The target is a DUF3263 domain-containing protein from Rhodococcus.

Target sequence: MDLHEKDMLAFARTWQPYGGNDDQILPEFGISEPTFYQRVLALLARPRTVGLGDEERKALITFCMAKLREYGYPQRDRPGMTRQRAIRHS

Starting nanobody, numbered sequentially: EVQLVESGGGLVQPGGSLTLSCAASGSISRYDLLAWYRQAPGKKRELVAGIMMGDFTDYADSVKGRFTISRDNAKNSVYLQMNSLRAEDTAVYYCAVMDLDDDGYTHWGQGTLVTVSS

The two are predicted to dock like this:
């Protein structure tokens, strides 16, 4: 887990008991709220996230999933609908 | 690229039950999130249920307590058990798998129609 990933996880851990701190995500990380929560959830999906007890890990996963349900998961266009695929190069 | 095929849709009476199945052409254990979405006529596609690695689940409020998502990694399959069905559950149901890492695609099935009507 690189330094930016550690910072995102630490931010999520700090603010989860308070319902998040979503207004600060763009200033702190330069990404949208859906992208932030998707990336944190991806880190939590790894079996051995260092420094987390099982109870906190479960709480964070539940929190991130609820946030993504609220914001919508970041969804790429279906295959063949992306700009890269819709714009053919030979 | 994984292909997803939904089955189990059909016509069912209110209060009835239905089990949806999603068969994947490859391993589903590599995906971070497995989900069911639905789309009713004239409405946006909405998340119904999701299951992460480690079997953590989430449900839309409208289906909580009535629907259960599950998976069988050995059969590369995702399931949605739907109980106490209501007319508002009428929709095309889509299976989806997601890699939540960098640039993750959502891979979609073609959908299976569920109609809840008297």
């Amino acid at each position: 887990m690189d330094l930016h990933e550690k910072d995102m996880l630490a931010f999520a851990r700090t603010w989860q008991p308070y319902g998040g701190n979503d207004d600060q995500i763009l200033p702190e990380f330069g990404i949208s709220e859906p992208t932030f929560y998707q990336r944190v959830l991806a880190l939590l999906a790894r079996p051995r996230t260092v420094g987390l007890g099982d109870e906190e890990r479960k709480a964070l996963i539940t929190f991130c999933m609820a946030k993504l349900r609220e914001y919508g998961y970041p969804q790429r266009d279906r295959p063949g609908m992306t700009r890269q695929r819709a714009i053919r190069h030979s | 690229e994984v292909q997803l095929v939904e089955s189990g849709g059909g016509l069912v009476q209110p209060g009835g039950s239905l089990t949806l199945s999603c068969a994947a052409s490859g391993s589903i254990s590599r995906y971070d999130l497995l989900a069911w979405y639905r789309q009713a006529p004239g409405k946006k596609r909405e998340l119904v249920a999701g299951i992460m690695m480690g079997d953590f689940t989430d449900y839309a409020d409208s289906v909580k307590g009535r629907f259960t998502i599950s998976r069988d990694n050995a059969k590369n399959s995702v399931y949605l058990q739907m109980n106490s069905l209501r007319a508002e559950d009428t929709a095309v149901y889509y299976c989806a798998v997601m890699d939540l890492d960098d640039d993750g695609y959502t891979h979609w099935g073609q959908g299976t129609l569920v109609t809840v009507s008297s």

All structures and effects here are computed predictions, untested by experiment.

Problem: What happens when the binder takes three edits, Tyr59 to Asp in CDR2 with Leu100 to Ser and Tyr105 to Glu in CDR3?

Solution: Together they are predicted to destabilize the complex. In the starting design, Leu100 rests against target Gln38, Leu41 and Ala42, Tyr105 lies against target Arg76, and the Tyr59 backbone hydrogen-bonds to target Arg69. The candidate has no reliable pose, but smaller polar side chains plausibly sacrifice packing.

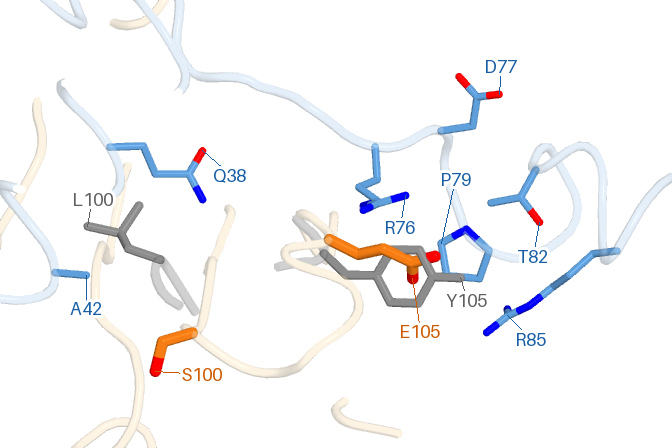
Leu100 to Ser and Tyr105 to Glu on the earlier pose, with old side chains gray, new ones orange and target residues, including Gln38, Ala42 and Arg76, blue. Throughout, dashed lines are the polar contacts of just the one model drawn; the text follows the consensus of the predictions, so the two can differ.

Problem: How does Leu33 to Ile, in the binder's CDR1, fare?

Solution: It is predicted to destabilize the complex. Leu33 sits against target Tyr73, while the candidate cannot be placed with confidence. Isoleucine is equally large and hydrophobic, so shape may be the difficulty.

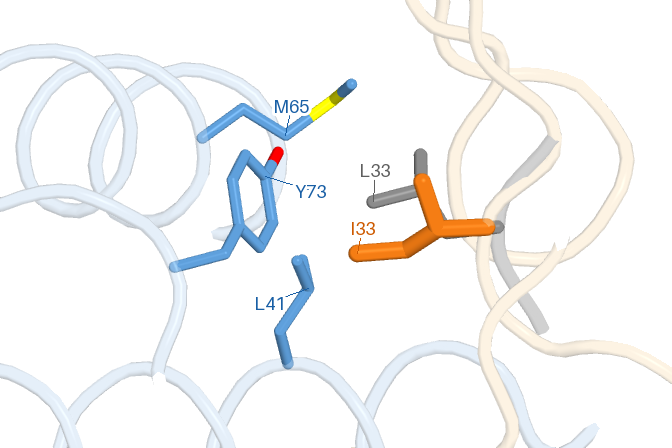
Leu33 to Ile on the earlier pose, with target Leu41, Met65 and Tyr73.

Problem: What does binder Tyr59 to Asp do alone?

Solution: Destabilization is predicted here too, with no dependable pose. Tyr59 bonds to target Arg69 through its backbone, which aspartate also has, so that contact does not explain the result.

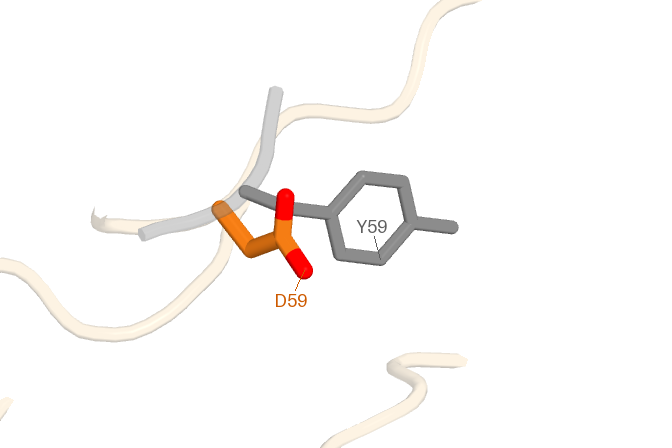
Tyr59 to Asp, with no target residue near enough to draw.

Problem: What follows from combining binder Asp32 to Lys in CDR1, Thr57 to Trp in CDR2 and Leu100 to Ser?

Solution: The combination is predicted to destabilize the complex, and its placement is uncertain. Asp32 only grazes target Ala45, and Thr57 has no consistent partner. Losing Leu100's packing on the target helix is a reasonable suspect, though no edit is isolated.

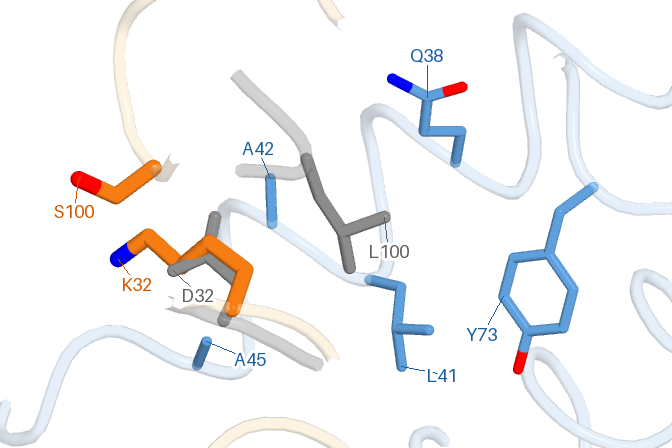
Leu100 to Ser and Asp32 to Lys on the earlier pose, with target Gln38, Leu41, Ala42 and Ala45.

Problem: How does the binder respond to Phe56 to Ile in CDR2, plus Leu100 to Ala and Asp101 to Asn in CDR3?

Solution: These edits are predicted to destabilize the complex, leaving no trustworthy pose. Phe56 lies against target Lys58 and Ile61, while Asp101 merely skims target Gln38, Ala42 and Arg46. Shortening Leu100 may again cost packing, but the effects cannot be separated.

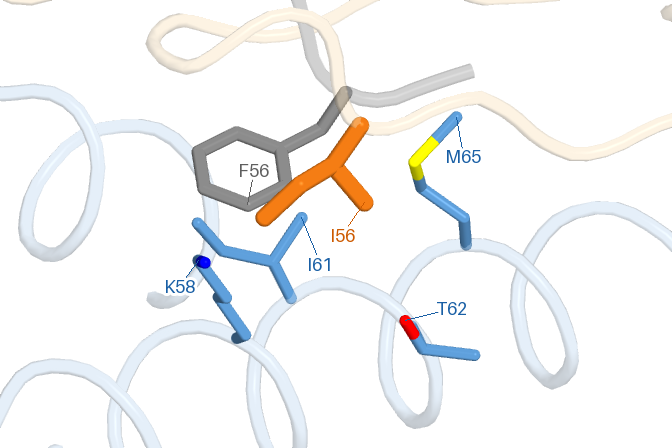
Phe56 to Ile, with target Lys58, Ile61, Thr62 and Met65.

Problem: What is the effect of Tyr31 to Ser in the binder's CDR1?

Solution: It is predicted to stabilize the complex, and this candidate becomes the working design. Tyr31 has no lasting target contact, and Ser31 just brushes target Ala45 in a shifted pose. So light a touch explains little; removing the ring may let the binder settle differently.

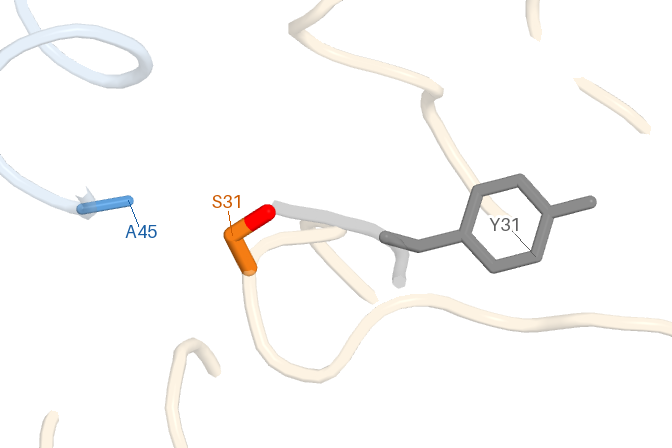
Tyr31 to Ser beside target Ala45, with the old binder laid onto the new pose.

Problem: What comes of binder Gly50 to Arg and Tyr59 to Trp in CDR2, with Gly104 to Asp in CDR3?

Solution: They are predicted to destabilize the complex greatly. The old contacts are all faint: Gly50 with target Met65 and Tyr73, Tyr59 with target Arg69, and Gly104 with target Gln38 and Arg76. Every edit adds bulk, so crowding is possible, but no reliable pose confirms it.

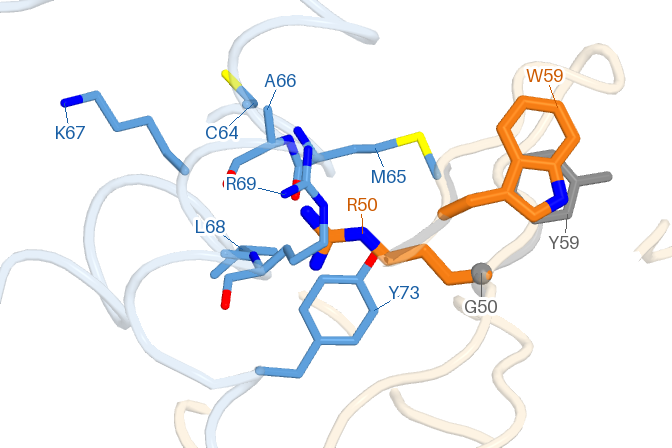
Gly50 to Arg and Tyr59 to Trp on the earlier pose, with target Met65, Arg69 and Tyr73.

Problem: And binder Gly104 to Asn?

Solution: Predicted stability is about the same, and the edit is not kept. The pose shifts, and Asn104 only grazes target Arg76, suggesting room for the amide but no useful partner.

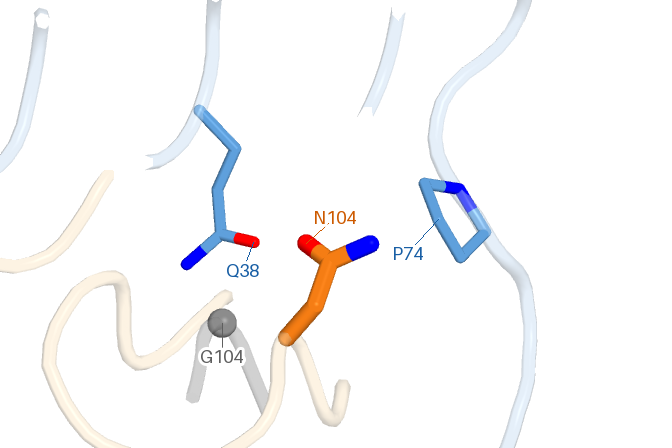
Gly104 to Asn, with target Gln38 and Pro74.

Problem: What does Met52 to Val do in the binder's CDR2?

Solution: It leaves predicted stability essentially unchanged, so Met52 stays. Methionine reaches target Leu41 and Met65, whereas the shorter valine retains only Met65. A new salt bridge between binder Asp102 and target Arg78 may offset the loss.

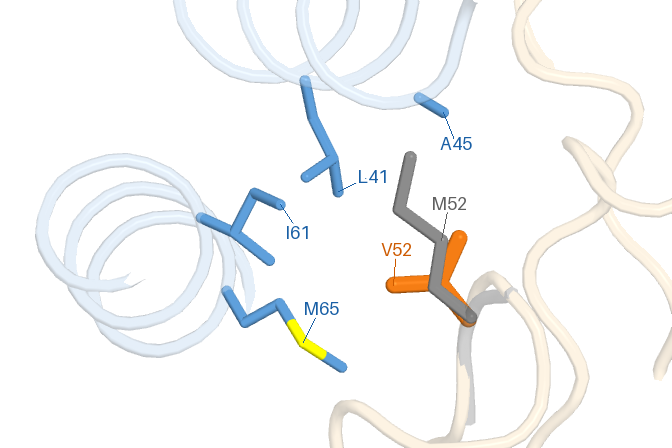
Met52 to Val, with target Leu41, Ala45, Ile61 and Met65.

Problem: How does binder Leu34 to Val, in CDR1, compare?

Solution: It is predicted to be roughly neutral and is not adopted. Neither side chain consistently meets the target, which fits the result.

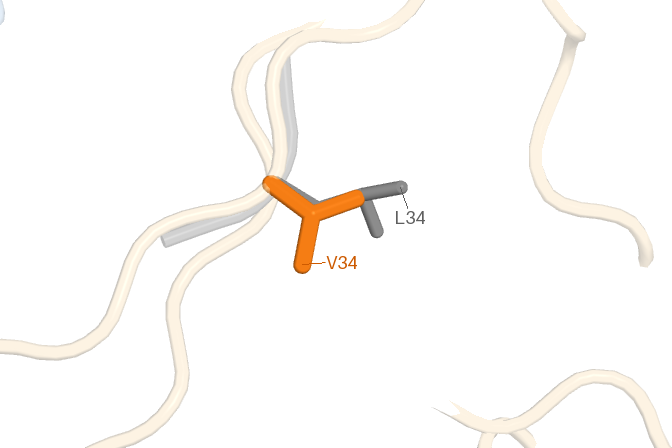
Leu34 to Val, with no target residue near enough to draw.

Problem: What about the neighbouring binder edit, Ala35 to Tyr?

Solution: This is predicted to stabilize the complex and enters the working design. Both residues contact target Tyr73, but the ring offers more surface. Binder Arg45 gains a hydrogen bond to that residue's backbone, and binder Leu47 meets target Gly72. Binder Tyr37 leaves target Tyr73, while binder Lys64 no longer sits near target Arg69, perhaps easing charge repulsion.

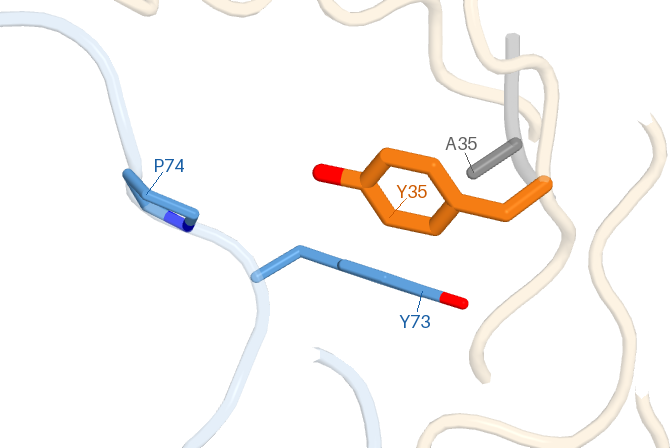
Ala35 to Tyr, with target Tyr73 and Pro74.

Problem: What happens with binder Tyr35 to Phe?

Solution: A large destabilization is predicted. Tyr35 leans on target Tyr73, but the candidate has no convincing pose. Only the hydroxyl is removed, so a ring here may need a polar tip, although the contacts do not show why.

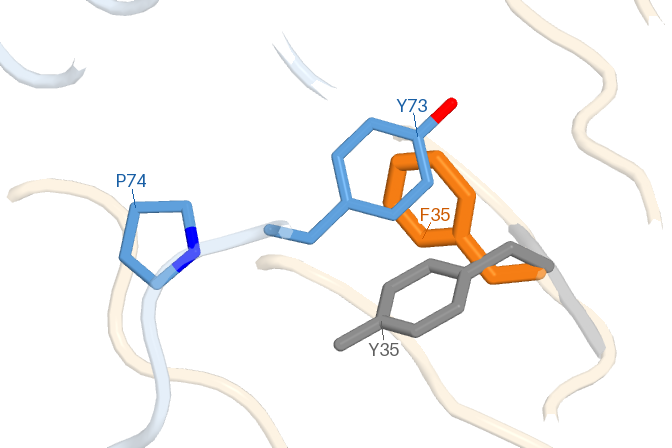
Tyr35 to Phe on the earlier pose, with target Tyr73 and Pro74.

Problem: How do binder Ile51 to Trp and Phe56 to Asn in CDR2 fare alongside Met98 to Ile in CDR3?

Solution: The set is predicted to destabilize the complex severely, and its pose is unresolved. Ile51 hardly reaches target Met65, Phe56 covers target Lys58 and Ile61, and Met98 meets target Tyr73 and Pro74. Added bulk, lost hydrophobic surface or shorter reach could each contribute.

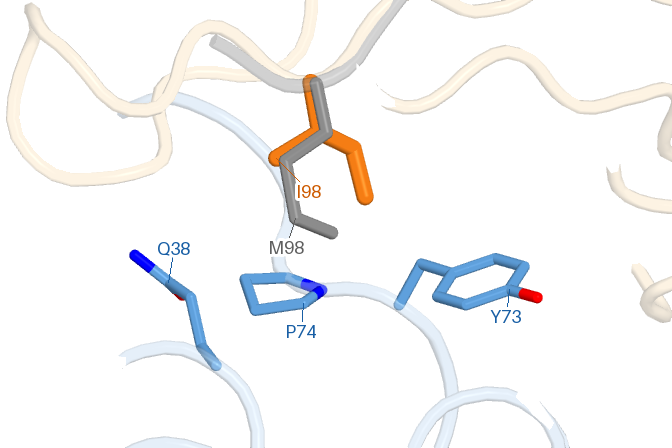
Met98 to Ile on the earlier pose, with target Gln38, Tyr73 and Pro74.

Problem: What results from Thr106 to Tyr in the binder's CDR3?

Solution: It is predicted to destabilize the complex strongly. Threonine fits against target Gln75, whereas tyrosine only skims target Pro74 and Arg76. The pose shifts, with binder Leu33 and Arg45 losing target Tyr73 and binder Leu47 losing target Gly72. The ring may be too large to sit where threonine does.

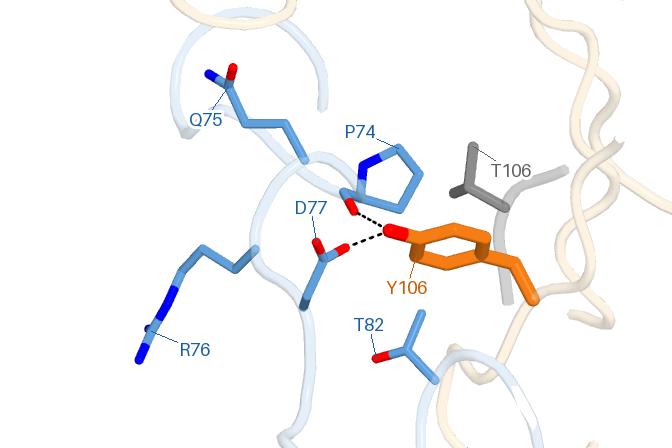
Thr106 to Tyr, with target Pro74, Gln75 and Arg76.

Problem: What does binder Leu33 to Phe do?

Solution: The prediction is a much less stable complex. Phenylalanine keeps target Tyr73 and adds target Met65, but the binder moves, losing its Arg45 hydrogen bond and its Leu47 contact with target Gly72. The extra bulk seems to displace more than it contributes.

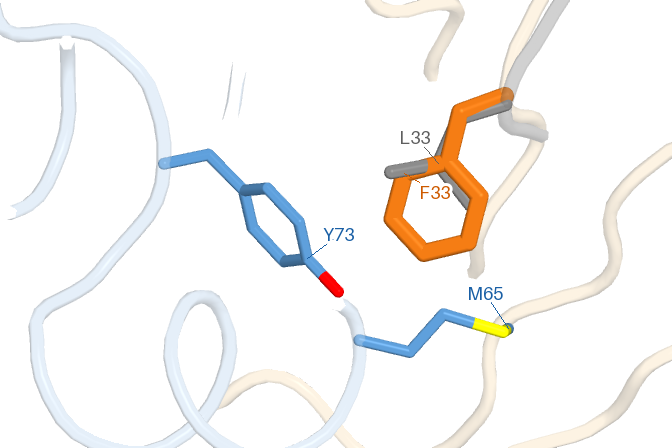
Leu33 to Phe with target Met65 and Tyr73, the old binder laid onto the new pose.

Problem: How does binder Gly50 to Ile turn out?

Solution: It is predicted to destabilize the complex sharply and yields no credible pose. Even glycine brushes target Met65 and Tyr73, so there is probably little space for a large side chain, consistent with the earlier candidate carrying Arg50.

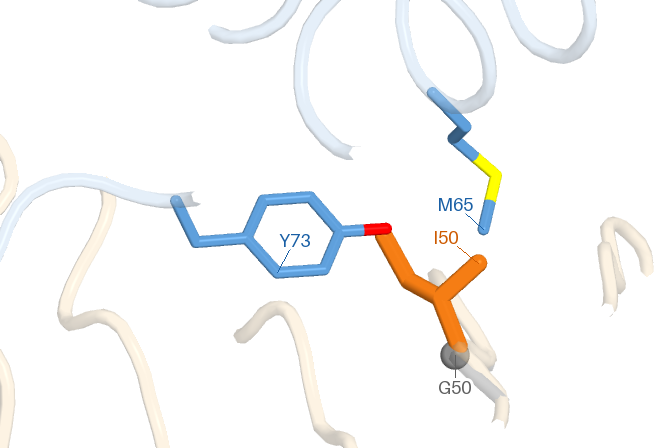
Gly50 to Ile on the earlier pose, with target Met65 and Tyr73.

Problem: What follows from binder Leu33 to Val, Tyr35 to Ala and Phe56 to Ile together?

Solution: They are predicted to stabilize the complex greatly and are carried forward. In a shifted pose, Val33 still meets target Tyr73, Ala35 has no steady contact, and Ile56 keeps target Ile61 but not Lys58. Binder Leu100 gains packing against target Gln38 and Tyr73, plus a backbone hydrogen bond to Gln38. The binder gives up its Arg45 hydrogen bond, its Leu47 contact with target Gly72 and its Met53 contact with target Ile61. Three smaller side chains may let CDR3 seat more closely, but none can be credited alone.

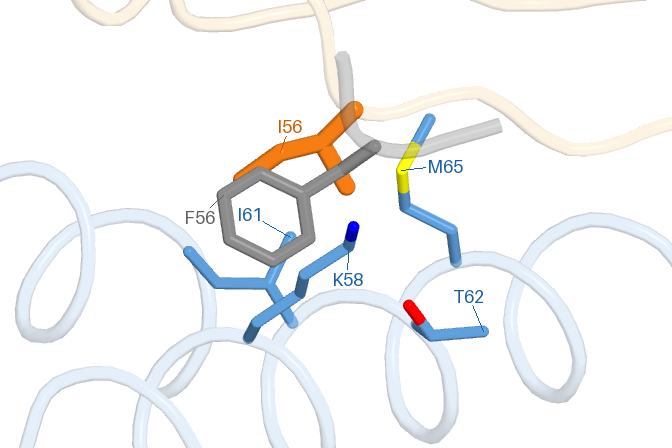
Phe56 to Ile, with target Lys58, Ile61, Thr62 and Met65.

This candidate is the best overall, predicted to form a far more stable complex than the starting design. Its net edits are Tyr31 to Ser, Leu33 to Val and Phe56 to Ile.

Final sequence: EVQLVESGGGLVQPGGSLTLSCAASGSISRSDVLAWYRQAPGKKRELVAGIMMGDITDYADSVKGRFTISRDNAKNSVYLQMNSLRAEDTAVYYCAVMDLDDDGYTHWGQGTLVTVSS

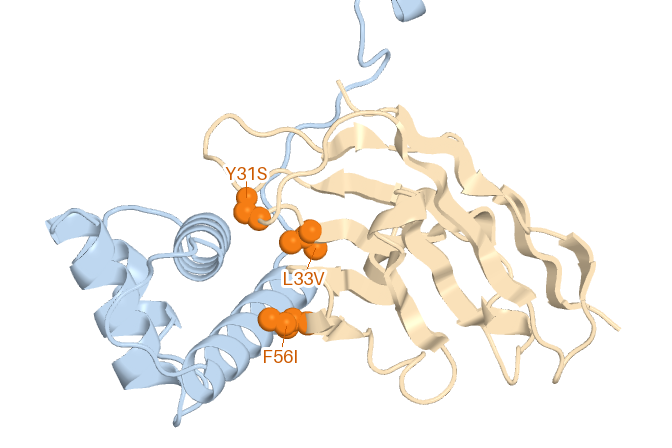
The whole final complex, with the target pale blue, the binder pale orange and side chains that differ from the start as orange spheres.

Against this target, the predictions favor hydrophobic side chains of moderate size. Binder Val33, Leu47, Met98 and Leu100 gather around target Tyr73. On the target's helices, binder Met52 covers Leu41, Ile61 and Met65, binder Ile56 meets Ile61, and binder Leu100 reaches Gln38, Leu41 and Ala42.

Around that core, they favor acidic partners for the target's arginines: binder Asp58 for Arg69, Asp102 for Arg39 and Glu1 for Arg78. Along the target's loop, the binder's aromatic Tyr105 lies against Arg76 and Arg78, and its small, polar Thr106 hydrogen-bonds to Gln75 and the Arg76 backbone.

The predictions also prefer serine to tyrosine at binder position 31 and disfavor isoleucine or phenylalanine at 33, bulk at 50 or 106, and aspartate at 59. At 35, tyrosine helps alongside Leu33 and Phe56 and phenylalanine does not, while alanine suffices in the best design. Shortening binder Leu100 also looks unfavorable, though it is tested only together with other edits.